The target was a bacterial tryptophan--tRNA ligase with the sequence: MTQTPEPTAPTKAEEALAGATSGASLARSMARSTEIEADLDVNPGRYRMLTGVRPTGNMHLGHYFGTMHSWAKIQDRGVDTWILVADYQVITDRDGVGPIRERVLSLVADSLAVGVDPERSTIFAHSAVPEENQLMLPFLSLVTESELHRNPTVKSELEATDGRAMTGLMLTYPVHQAADILFCQANLVPVGKDQLPHLEQARLIAQRFDKRYGRAVKEHPVFRRPEALLSEAPLLLGLDGEKMSKSRHNTIELRMSADETAKALKKAKTDSERVITYDPVGRPEVANLLTLASLCGAGTPEEIAERIGDGGAGTLKKVTTEAVNEFFAPIRARRAELAANEDYLLQVLHTGNERARAVASQTLDAVRTAMHMDY

The starting design was a 70-residue minibinder with the sequence: GVDYRYIVMLFPADMAYEYIRENPNATDEDRRELAELYKLLEEYGRTGDEDVLRELRARYVALMYELAEK

In silico complex, binder last:
């Protein structure tokens, strides 16, 4: 078996991908995202937002506060909102799909429970949209192995897999993500800083497609330029003070009841200091509970700590439990109703899949026409 | 007031802080401007005043574009 060729000096494209998370490029992305936020207040109809989640487990408060909380808010601002269930992406870093049907339906229920309206937004699974996936092949012709190999987000994800080999899908999934964004003419993608290289890859693919094929059609460019809507997720730890993970059972899931939440928080790790202070460096477990209570509307972490005073970790757990349960009560009520109606969840997903297929077919037709493959 | 979750997720002030701290060409004037932006962020969080948000966004954009040229 031959080795991967040694990398040569990076091209301009490779340097742009590598630099997307730092330097001048990052500063411009931060400025541009803020300009777009202001424009959303005035011209929301200019935008189609694509966002997505891998259905790798039950959604928990980290997912909620990191991304899902914004979906209904963006939808309600008048943005045409598309939510991708990235079920194919599960196999990027795993050997199987797990209980994929259960996880997909759970994600649909969670999405609806947090306020996504299926009459205003599109929830779809890309595995059910063959016309979108077909775009991957022509898109693969527009990137180089060197560009994919040097993508810092791919490297970071591979490192997170604890020694998993670089599979063909692991190397090329940024091209599949480009199809996820571009097929529906999305021009807005909510991302954290670490996902900027994938967005740059999608932009590059769109530009190269237009340069190579766009002159063959009257209406070009074929794809809209996707713009980043940058966010900074609040740092939340698992209840044991470790990074959130499914295997540690250290999270609060959206599907949990108020009683299950109270039991989980009663076991949360704290320290022995009776006086409660907000000190994320010196007292990370206490700070985590204060942050969670704060995100659930109890006040700033400092205000909550001052109100508790020397009341101890037991009082902190009680305050946090009350805040979480009060905040999530309406979401939980909706979720319980939705979870009891699997046929409705399937209907929502099937409707979104059909809308996505219709759009993907139009995009694929344009691509085939541009490439003279419309026979 | 404005929901704390909304503030920390819509305005990546901590990202801007880290950017300035790591940029060898950032000046004391840049640091003072960021400090003013944190004051506006606190004011917006307390009041929900849309005029404060508008000023915050405009000054943030100007600062980030200036830093990009350094």
């Amino acid at each position: 078996m031959t080795q991967t060729p040694e990398p040569t000096a990076p091209t301009k494209a490779e340097e742009a991908l590598a630099g997307a998370t730092s330097g001048a490029s990052l500063a411009r992305s931060m400025a541009r995202s803020t300009e777009i936020e202001a424009d959303l207040d005035v011209n929301p109809g200019r935008y189609r937002m694509l966002t997505g989640v891998r259905p790798t487990g039950n959604m928990h408060l980290g997912h909620y506060f990191g991304t899902m909380h914004s979906w209904a808010k963006i939808q309600d601002r008048g943005v045409d909102t598309w939510i991708l269930v990235a079920d194919y992406q599960v196999i990027t870093d795993r050997d199987g799909v797990g209980p994929i049907r259960e996880r997909v339906l759970s994600l649909v229920a969670d999405s609806l429970a947090v306020g996504v309206d299926p009459e205003r937004s599109t929830i779809f699974a890309h595995s059910a949209v063959p016309e979108e996936n077909q775009l991957m092949l022509p898109f693969l012709s527009l990137v180089t192995e060197s560009e994919l190999h040097r993508n810092p987000t791919v490297k970071s994800e591979l490192e997170a897999t604890d020694g998993r080999a670089m599979t063909g899908l692991m190397l090329t999934y940024p091209v599949h993500q480009a199809a996820d964004i571009l097929f529906c003419q999305a021009n807005l993608v909510p991302v954290g800083k670490d996902q900027l290289p994938h967005l740059e890859q999608a932009r590059l693919i769109a530009q190269r497609f237009d340069k190579r094929y766009g002159r063959a059609v009257k209406e070009h460019p074929v794809f809209r330029r996707p713009e980043a809507l940058l966010s900074e997720a609040p740092l939340l730890l698992g209840l044991d003070g470790e990074k959130m993970s499914k295997s540690r059972h250290n999270t609060i899931e959206l599907r949990m009841s108020a009683d299950e939440t109270a039991k989980a928080l009663k076991k949360a790790k704290t320290d022995s200091e009776r006086v409660i202070t907000y000190d994320p460096v010196g007292r990370p477990e206490v700070a985590n509970l204060l942050t969670l209570a704060s995100l659930c509307g109890a006040g700033t972490p400092e205000e909550i700590a001052e109100r508790i005073g020397d009341g101890g970790a037991g009082t902190l757990k009680k305050v946090t439990t009350e805040a979480v349960n009060e905040f999530f009560a309406p979401i939980r009520a909706r979720r319980a109703e939705l979870a009891a109606n699997e046929d409705y969840l399937l209907q929502v997903l099937h409707t979104g899949n059909e809308r996505a297929r219709a759009v993907a077919s139009q995009t694929l037709d344009a691509v085939r026409t541009a490439m003279h493959m419309d026979y | 007031g404005v929901d704390y979750r909304y503030i920390v997720m819509l305005f990546p002030a901590d990202m801007a802080y880290e950017y300035i701290r790591e940029n060898p060409n950032a000046t004391d004037e840049d640091r003072r401007e960021l400090a003013e932006l944190y004051k506006l962020l606190e004011e917006y969080g307390r009041t929900g005043d849309e005029d404060v948000l508008r000023e915050l966004r405009a000054r943030y954009v100007a600062l980030m574009y200036e830093l990009a040229e350094k």

The site centred on a helical stretch of the target from Gly23 to Asp41, where Ala27, Met30, Ala31 and Thr34 offered a packing surface beside the acidic Glu35, Glu37 and Asp41. Helix 3 of the binder lay along this stretch, while helix 1 also reached target residues Phe65, His69, Glu232 and Pro234. All structures and changes in binding described here were computed, not measured. Each step was made on the best design up to that point, termed the working design.

Step 1 introduced Leu10Arg in helix 1, where the leucine had only grazed target Glu37. The variant was predicted to bind more strongly than the starting design and became the working design. The binder shifted on the target, and Arg10 formed a salt bridge with target Glu302. Binder Phe11 and Met64 gained packing against target Pro234 and Ala27, respectively, and binder Asp14 no longer lay near the like charge of target Glu232. The improved charge pairing and new packing probably outweighed the loss of binder Met15's backbone hydrogen bond to target Glu232 and of binder Tyr19's contact with target Met30.

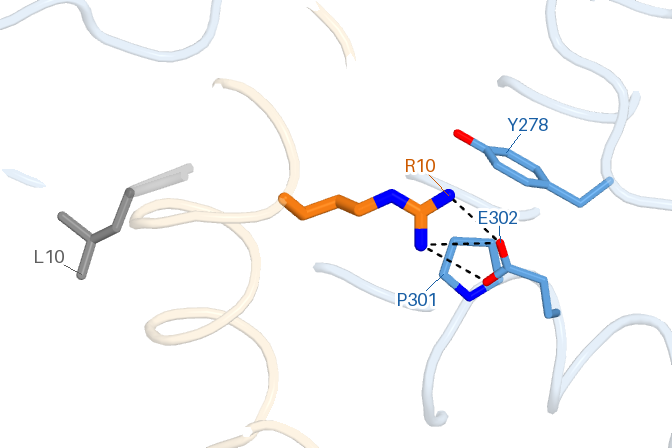
Leu10Arg near target Tyr278, Pro301 and Glu302, with the old binder laid onto the new pose, the old side chain in gray, the new one in orange and target residues in blue. The close-ups each come from a single predicted structure, whose polar contacts are dashed; a bond that most other predictions lack is treated as absent in the text.

Step 2 combined Tyr65His and Ala68Gln in helix 3. Tyr65 had rested against target Arg28, Ala31 and Glu35, hydrogen bonding to the last, and Ala68 had touched target Ala24. The pair was expected to weaken binding greatly and was not kept. No reliable pose emerged, so new contacts could not be assigned. Histidine may have lacked the reach of tyrosine, or glutamine may have crowded the target helix, but the two effects were not separated.

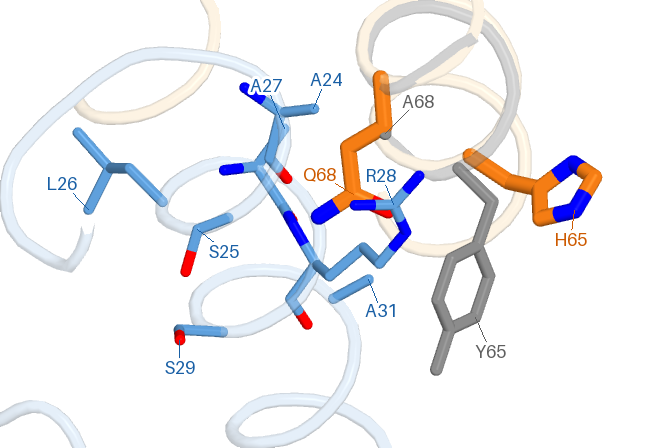
Tyr65His and Ala68Gln, overlaid on the earlier design's pose, with target Ala24, Ala27, Arg28 and Ala31.

Step 3 made the single replacement Arg10Met, at the residue paired with target Glu302. With methionine introduced, the computed affinity fell sharply, and Arg10 was retained. The variant could not be placed on the target with confidence. Methionine is long and flexible like arginine but uncharged, which suggested that the positive charge mattered at this stage.

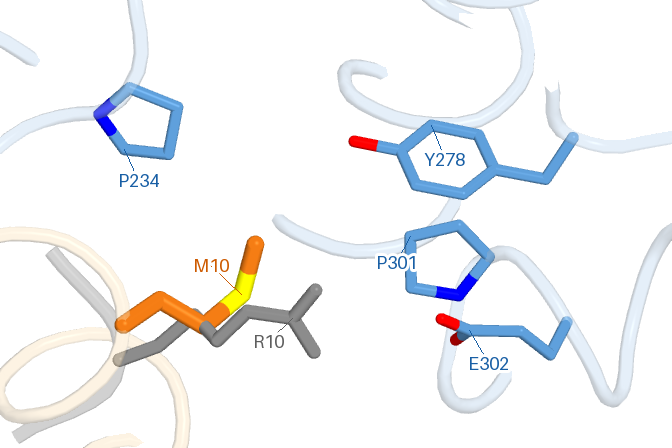
Arg10Met with target Pro234, Tyr278, Pro301 and Glu302.

Step 4 paired Arg10Glu with Ala68Val, changing the residues that had contacted target Glu302 and Ala24, respectively. In the prediction, these replacements seemed highly unfavorable to binding, and the working design stood. The bound arrangement was again uncertain. A glutamate facing target Glu302 would plausibly turn attraction into repulsion, although the bulkier valine, which is less suited to helices than alanine, could also have contributed.

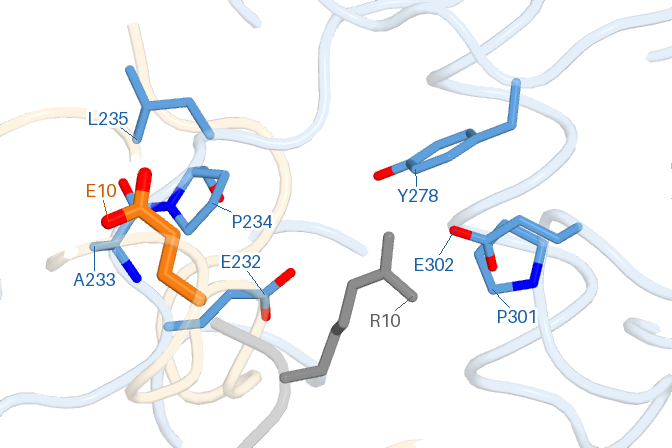
Arg10Glu, overlaid on the earlier design's pose, with target Glu232, Pro234, Tyr278 and Glu302.

Step 5 introduced Phe11Met in helix 1 and Val61Ile in helix 3. Phe11 had lain against target Pro234 and Leu295, and Val61 against target Ala31, Thr34 and Glu35. The modelled effect on binding was favorable, and both replacements entered the working design. Met11 now packed against target Glu232, while Ile61 kept target Thr34 and Glu35 but not Ala31. These contacts did not explain the gain. A flexible methionine or a slightly larger isoleucine may have fitted the surface better, but neither was tested alone.

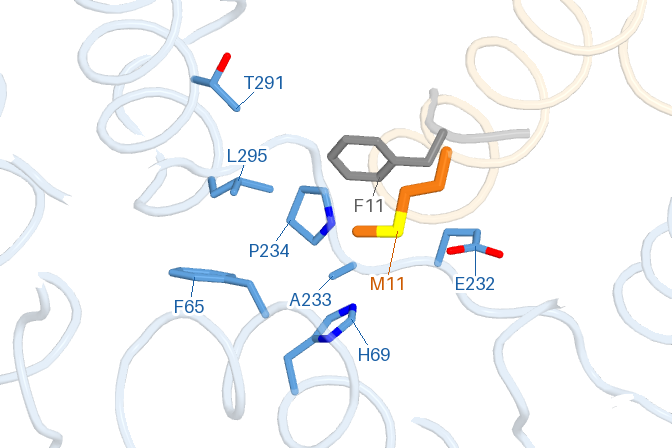
Phe11Met with target Phe65, His69, Glu232, Pro234 and Leu295.

Step 6 combined Tyr6Glu and Arg57His. Tyr6, in helix 1, had touched target Thr300. Arg57, in helix 3, had run along target Thr34, Glu37 and Ala38 to form a salt bridge with Asp41, close to the like charge of target Arg77. The variant was predicted to bind far more weakly than the working design and was discarded. It gave no dependable pose. Histidine, being shorter and mostly neutral, probably could not maintain the salt bridge, and the glutamate added negative charge near an already acidic site.

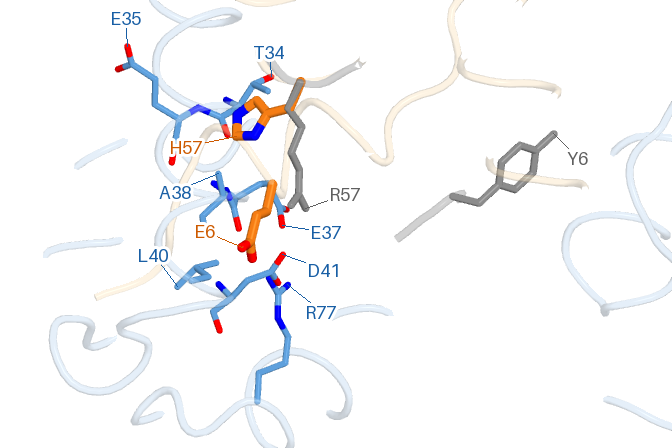
Arg57His and Tyr6Glu, overlaid on the earlier design's pose, with target Thr34, Glu37, Ala38, Asp41 and Arg77.

Step 7 comprised Pro12Tyr, Asn23His and Arg54Ala. Pro12, in helix 1, had made only marginal contact with target Met30, and neither Asn23 in a loop nor Arg54 in helix 3 had touched the target consistently. The set was expected to improve binding and was carried forward. Tyr12 settled against target Ser33, Thr34 and Leu230 and hydrogen bonded to the Leu230 backbone, while His23 and Ala54 stayed out of the interface. Binder Tyr19 regained target Met30, but binder Arg10 lost a hydrogen bond to target Tyr278, and binder Arg57 and Met64 lost target Glu37 and Ala27, respectively. The tyrosine bridged a target helix and strand and replaced a residue that tends to distort helices. This offered a plausible explanation, although no variant isolated it from the other replacements.

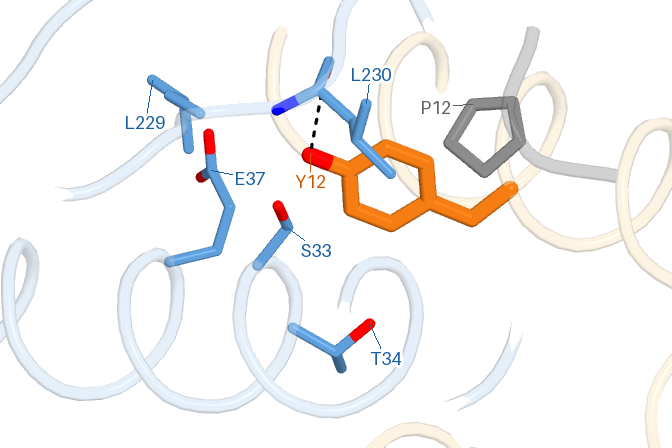
Pro12Tyr with target Ser33, Thr34, Glu37, Leu229 and Leu230.

Step 8 introduced Arg57Leu and Tyr65Met in helix 3. Besides packing along the target helix, Arg57 had paired with target Asp41 and Tyr65 had hydrogen bonded to target Glu35. With both replacements in place, the predicted affinity dropped steeply, and neither was kept. Leu57 touched only target Thr34, and Met65 retained target Arg28 and Ala31 but lost Glu35. Nonpolar packing apparently could not substitute for polar interactions with these carboxylates, though the share of each position was unknown.

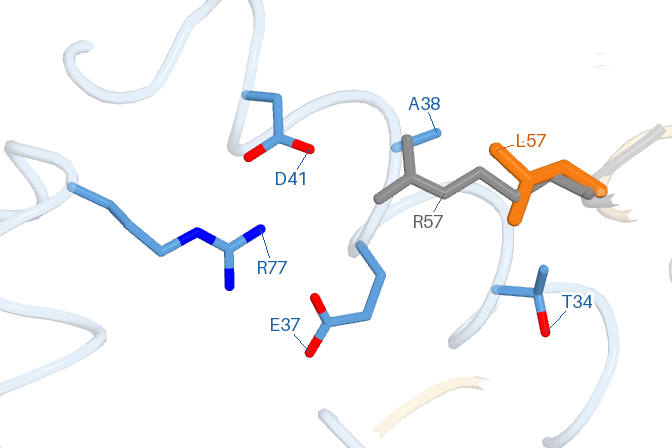
Arg57Leu with target Thr34, Glu37, Ala38, Asp41 and Arg77.

Step 9 made the helix 3 replacements Arg57His, Tyr60Val and Met64Thr. Arg57 had bridged to target Asp41, Tyr60 had covered target Met30 and Thr34, and Met64 had covered target Met30 and Ala31. As modelled, the combination appeared strongly unfavorable to binding, leaving the working design unchanged. His57 still lay against target Thr34 and Ala38 but formed no salt bridge, Val60 lost target Met30, and Thr64 kept the methionine's partners. Binder Tyr19 also lost target Met30, and binder Tyr12 exchanged its contacts with target Leu230 for a hydrogen bond to Ser33. New packing of binder Met11 and Arg46 on target Leu230 and Glu303 presumably did not offset the missing charge pair and the thinner coverage of target Met30.

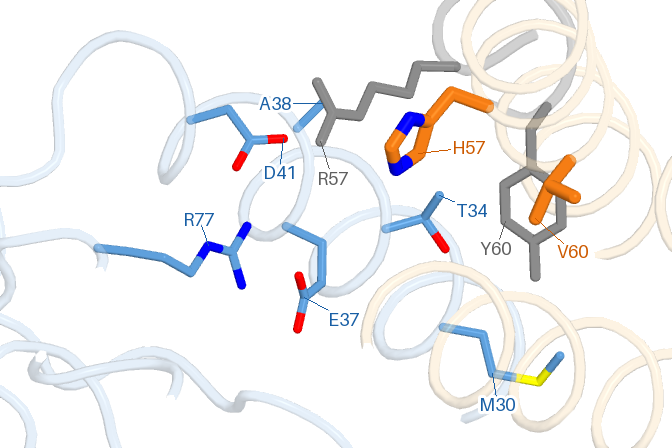
Arg57His and Tyr60Val with target Met30, Thr34, Ala38 and Asp41.

Step 10 combined Tyr19Pro, Arg57Asp and Ile61Lys. Tyr19, in helix 1, had hydrogen bonded to the backbone of target Gly23 and packed against Gly23, Leu26, Ala27 and Met30. Arg57 had paired with target Asp41, and Ile61 had contacted target Thr34 and Glu35. The computed effect on binding was severely detrimental, and the variant was dropped. Without a trustworthy pose, the cause could only be inferred. Proline could have disrupted helix 1, aspartate could have repelled target Asp41, and lysine placed a charge at a packing position.

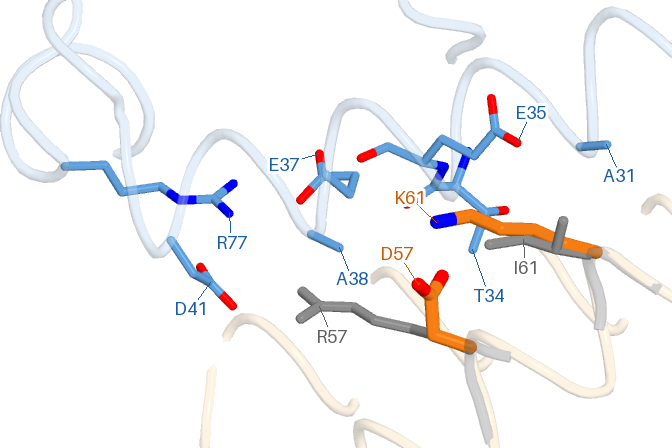
Arg57Asp and Ile61Lys, overlaid on the earlier design's pose, with target Ala31, Thr34, Glu35 and Asp41.

Step 11 introduced Glu22Gly in helix 1 and Glu42Asp in helix 2, where neither glutamate had made lasting contact with the target. The variant was predicted to bind on par with the working design and was not adopted. The new residues also lay outside the interface, which probably explained the tolerance.

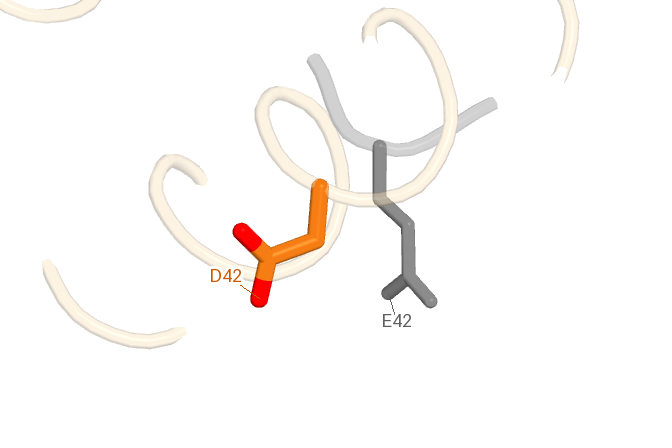
Glu42Asp, with no target residue near enough to be drawn.

Step 12 paired Glu42Asp, away from the interface, with Arg5His in helix 1. In the working design, Arg5 had formed a salt bridge with target Asp41. The replacements were expected to leave binding about as it was and were not carried forward. His5 only brushed target Glu37, Asp41 and Arg77, while binder Met64 regained target Ala27. This salt bridge thus seemed dispensable, perhaps because binder Arg57 already engaged the same aspartate.

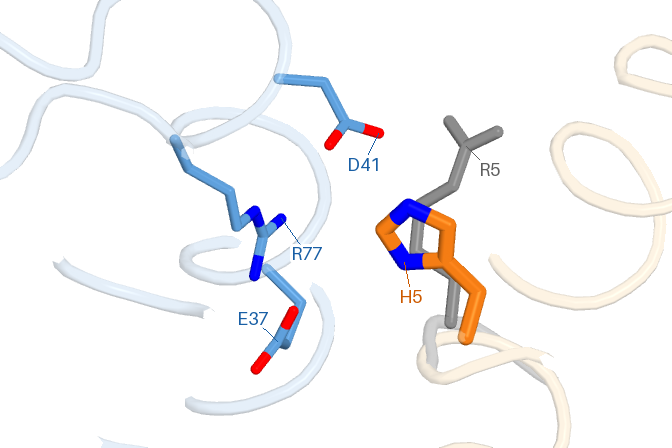
Arg5His with target Glu37, Asp41 and Arg77.

Step 13 comprised Met15Tyr and Tyr19Glu in helix 1 and Tyr60Met in helix 3. Met15 had contacted target Met30, Leu230 and Glu232, Tyr19 had spanned target Gly23 to Met30, and Tyr60 had covered target Met30 and Thr34. With these introduced, the predicted affinity fell, and the working design was retained. Tyr15 gained a hydrogen bond to target Glu232 but lost Leu230. Glu19 lost the backbone hydrogen bond and scarcely reached target Gly23 and Leu26, and Met60 kept only target Thr34. Although binder Met64 picked up target Ala27, the loss of aromatic packing around target Met30 likely outweighed the gains.

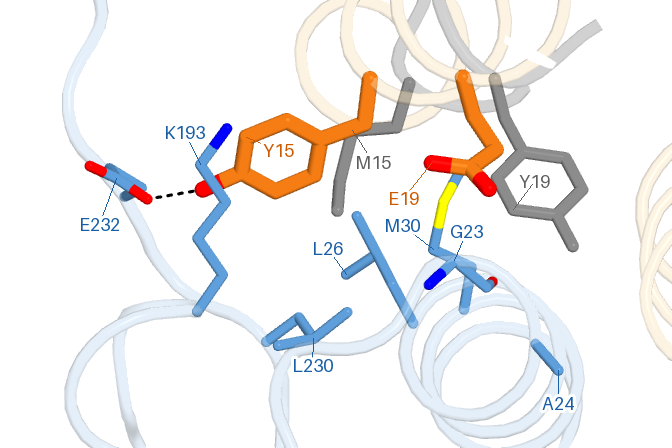
Tyr19Glu and Met15Tyr with target Gly23, Leu26, Met30, Leu230 and Glu232.

The best design overall came from step 7 and carried Leu10Arg, Phe11Met, Pro12Tyr, Asn23His, Arg54Ala and Val61Ile. It was predicted to bind far better than the starting design, with a confidently modelled interface. Its sequence was: GVDYRYIVMRMYADMAYEYIREHPNATDEDRRELAELYKLLEEYGRTGDEDVLAELRARYIALMYELAEK

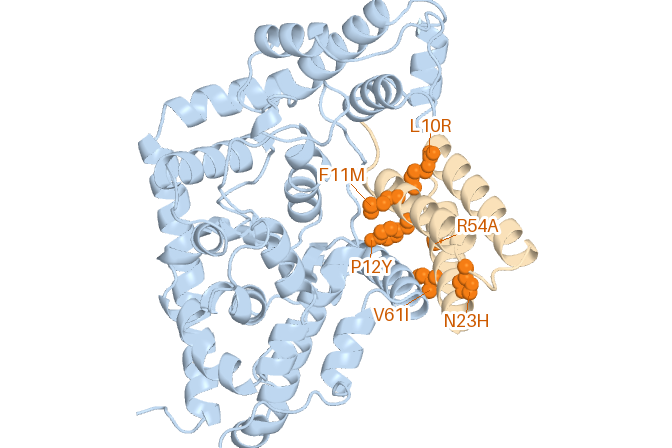
The whole final complex, with the target in pale blue, the binder in pale orange and side chains that differ from the start as orange spheres.

The predictions favored a binder that covered the target helix around Met30, Ala31 and Thr34 with large nonpolar or aromatic side chains and met the neighbouring carboxylates with polar ones. On binder helix 3, this meant Tyr60, Ile61 and Met64 for packing, Arg57 for target Asp41, Tyr65 for target Glu35, and the small Ala68 against target Ala24. On helix 1, it meant Met11 and Met15 near target Glu232, with Tyr12 and Tyr19 both packing and hydrogen bonding to the target backbone. Arginine was favored at binder position 10 when tested, although it was not among the final interface contacts. Binder positions 5, 22 and 42 tolerated the replacements tried. The predictions disfavored removing the positive charge at binder positions 10 or 57, replacing the tyrosines at 19, 60 or 65, and enlarging Ala68, though only position 10 was tested on its own.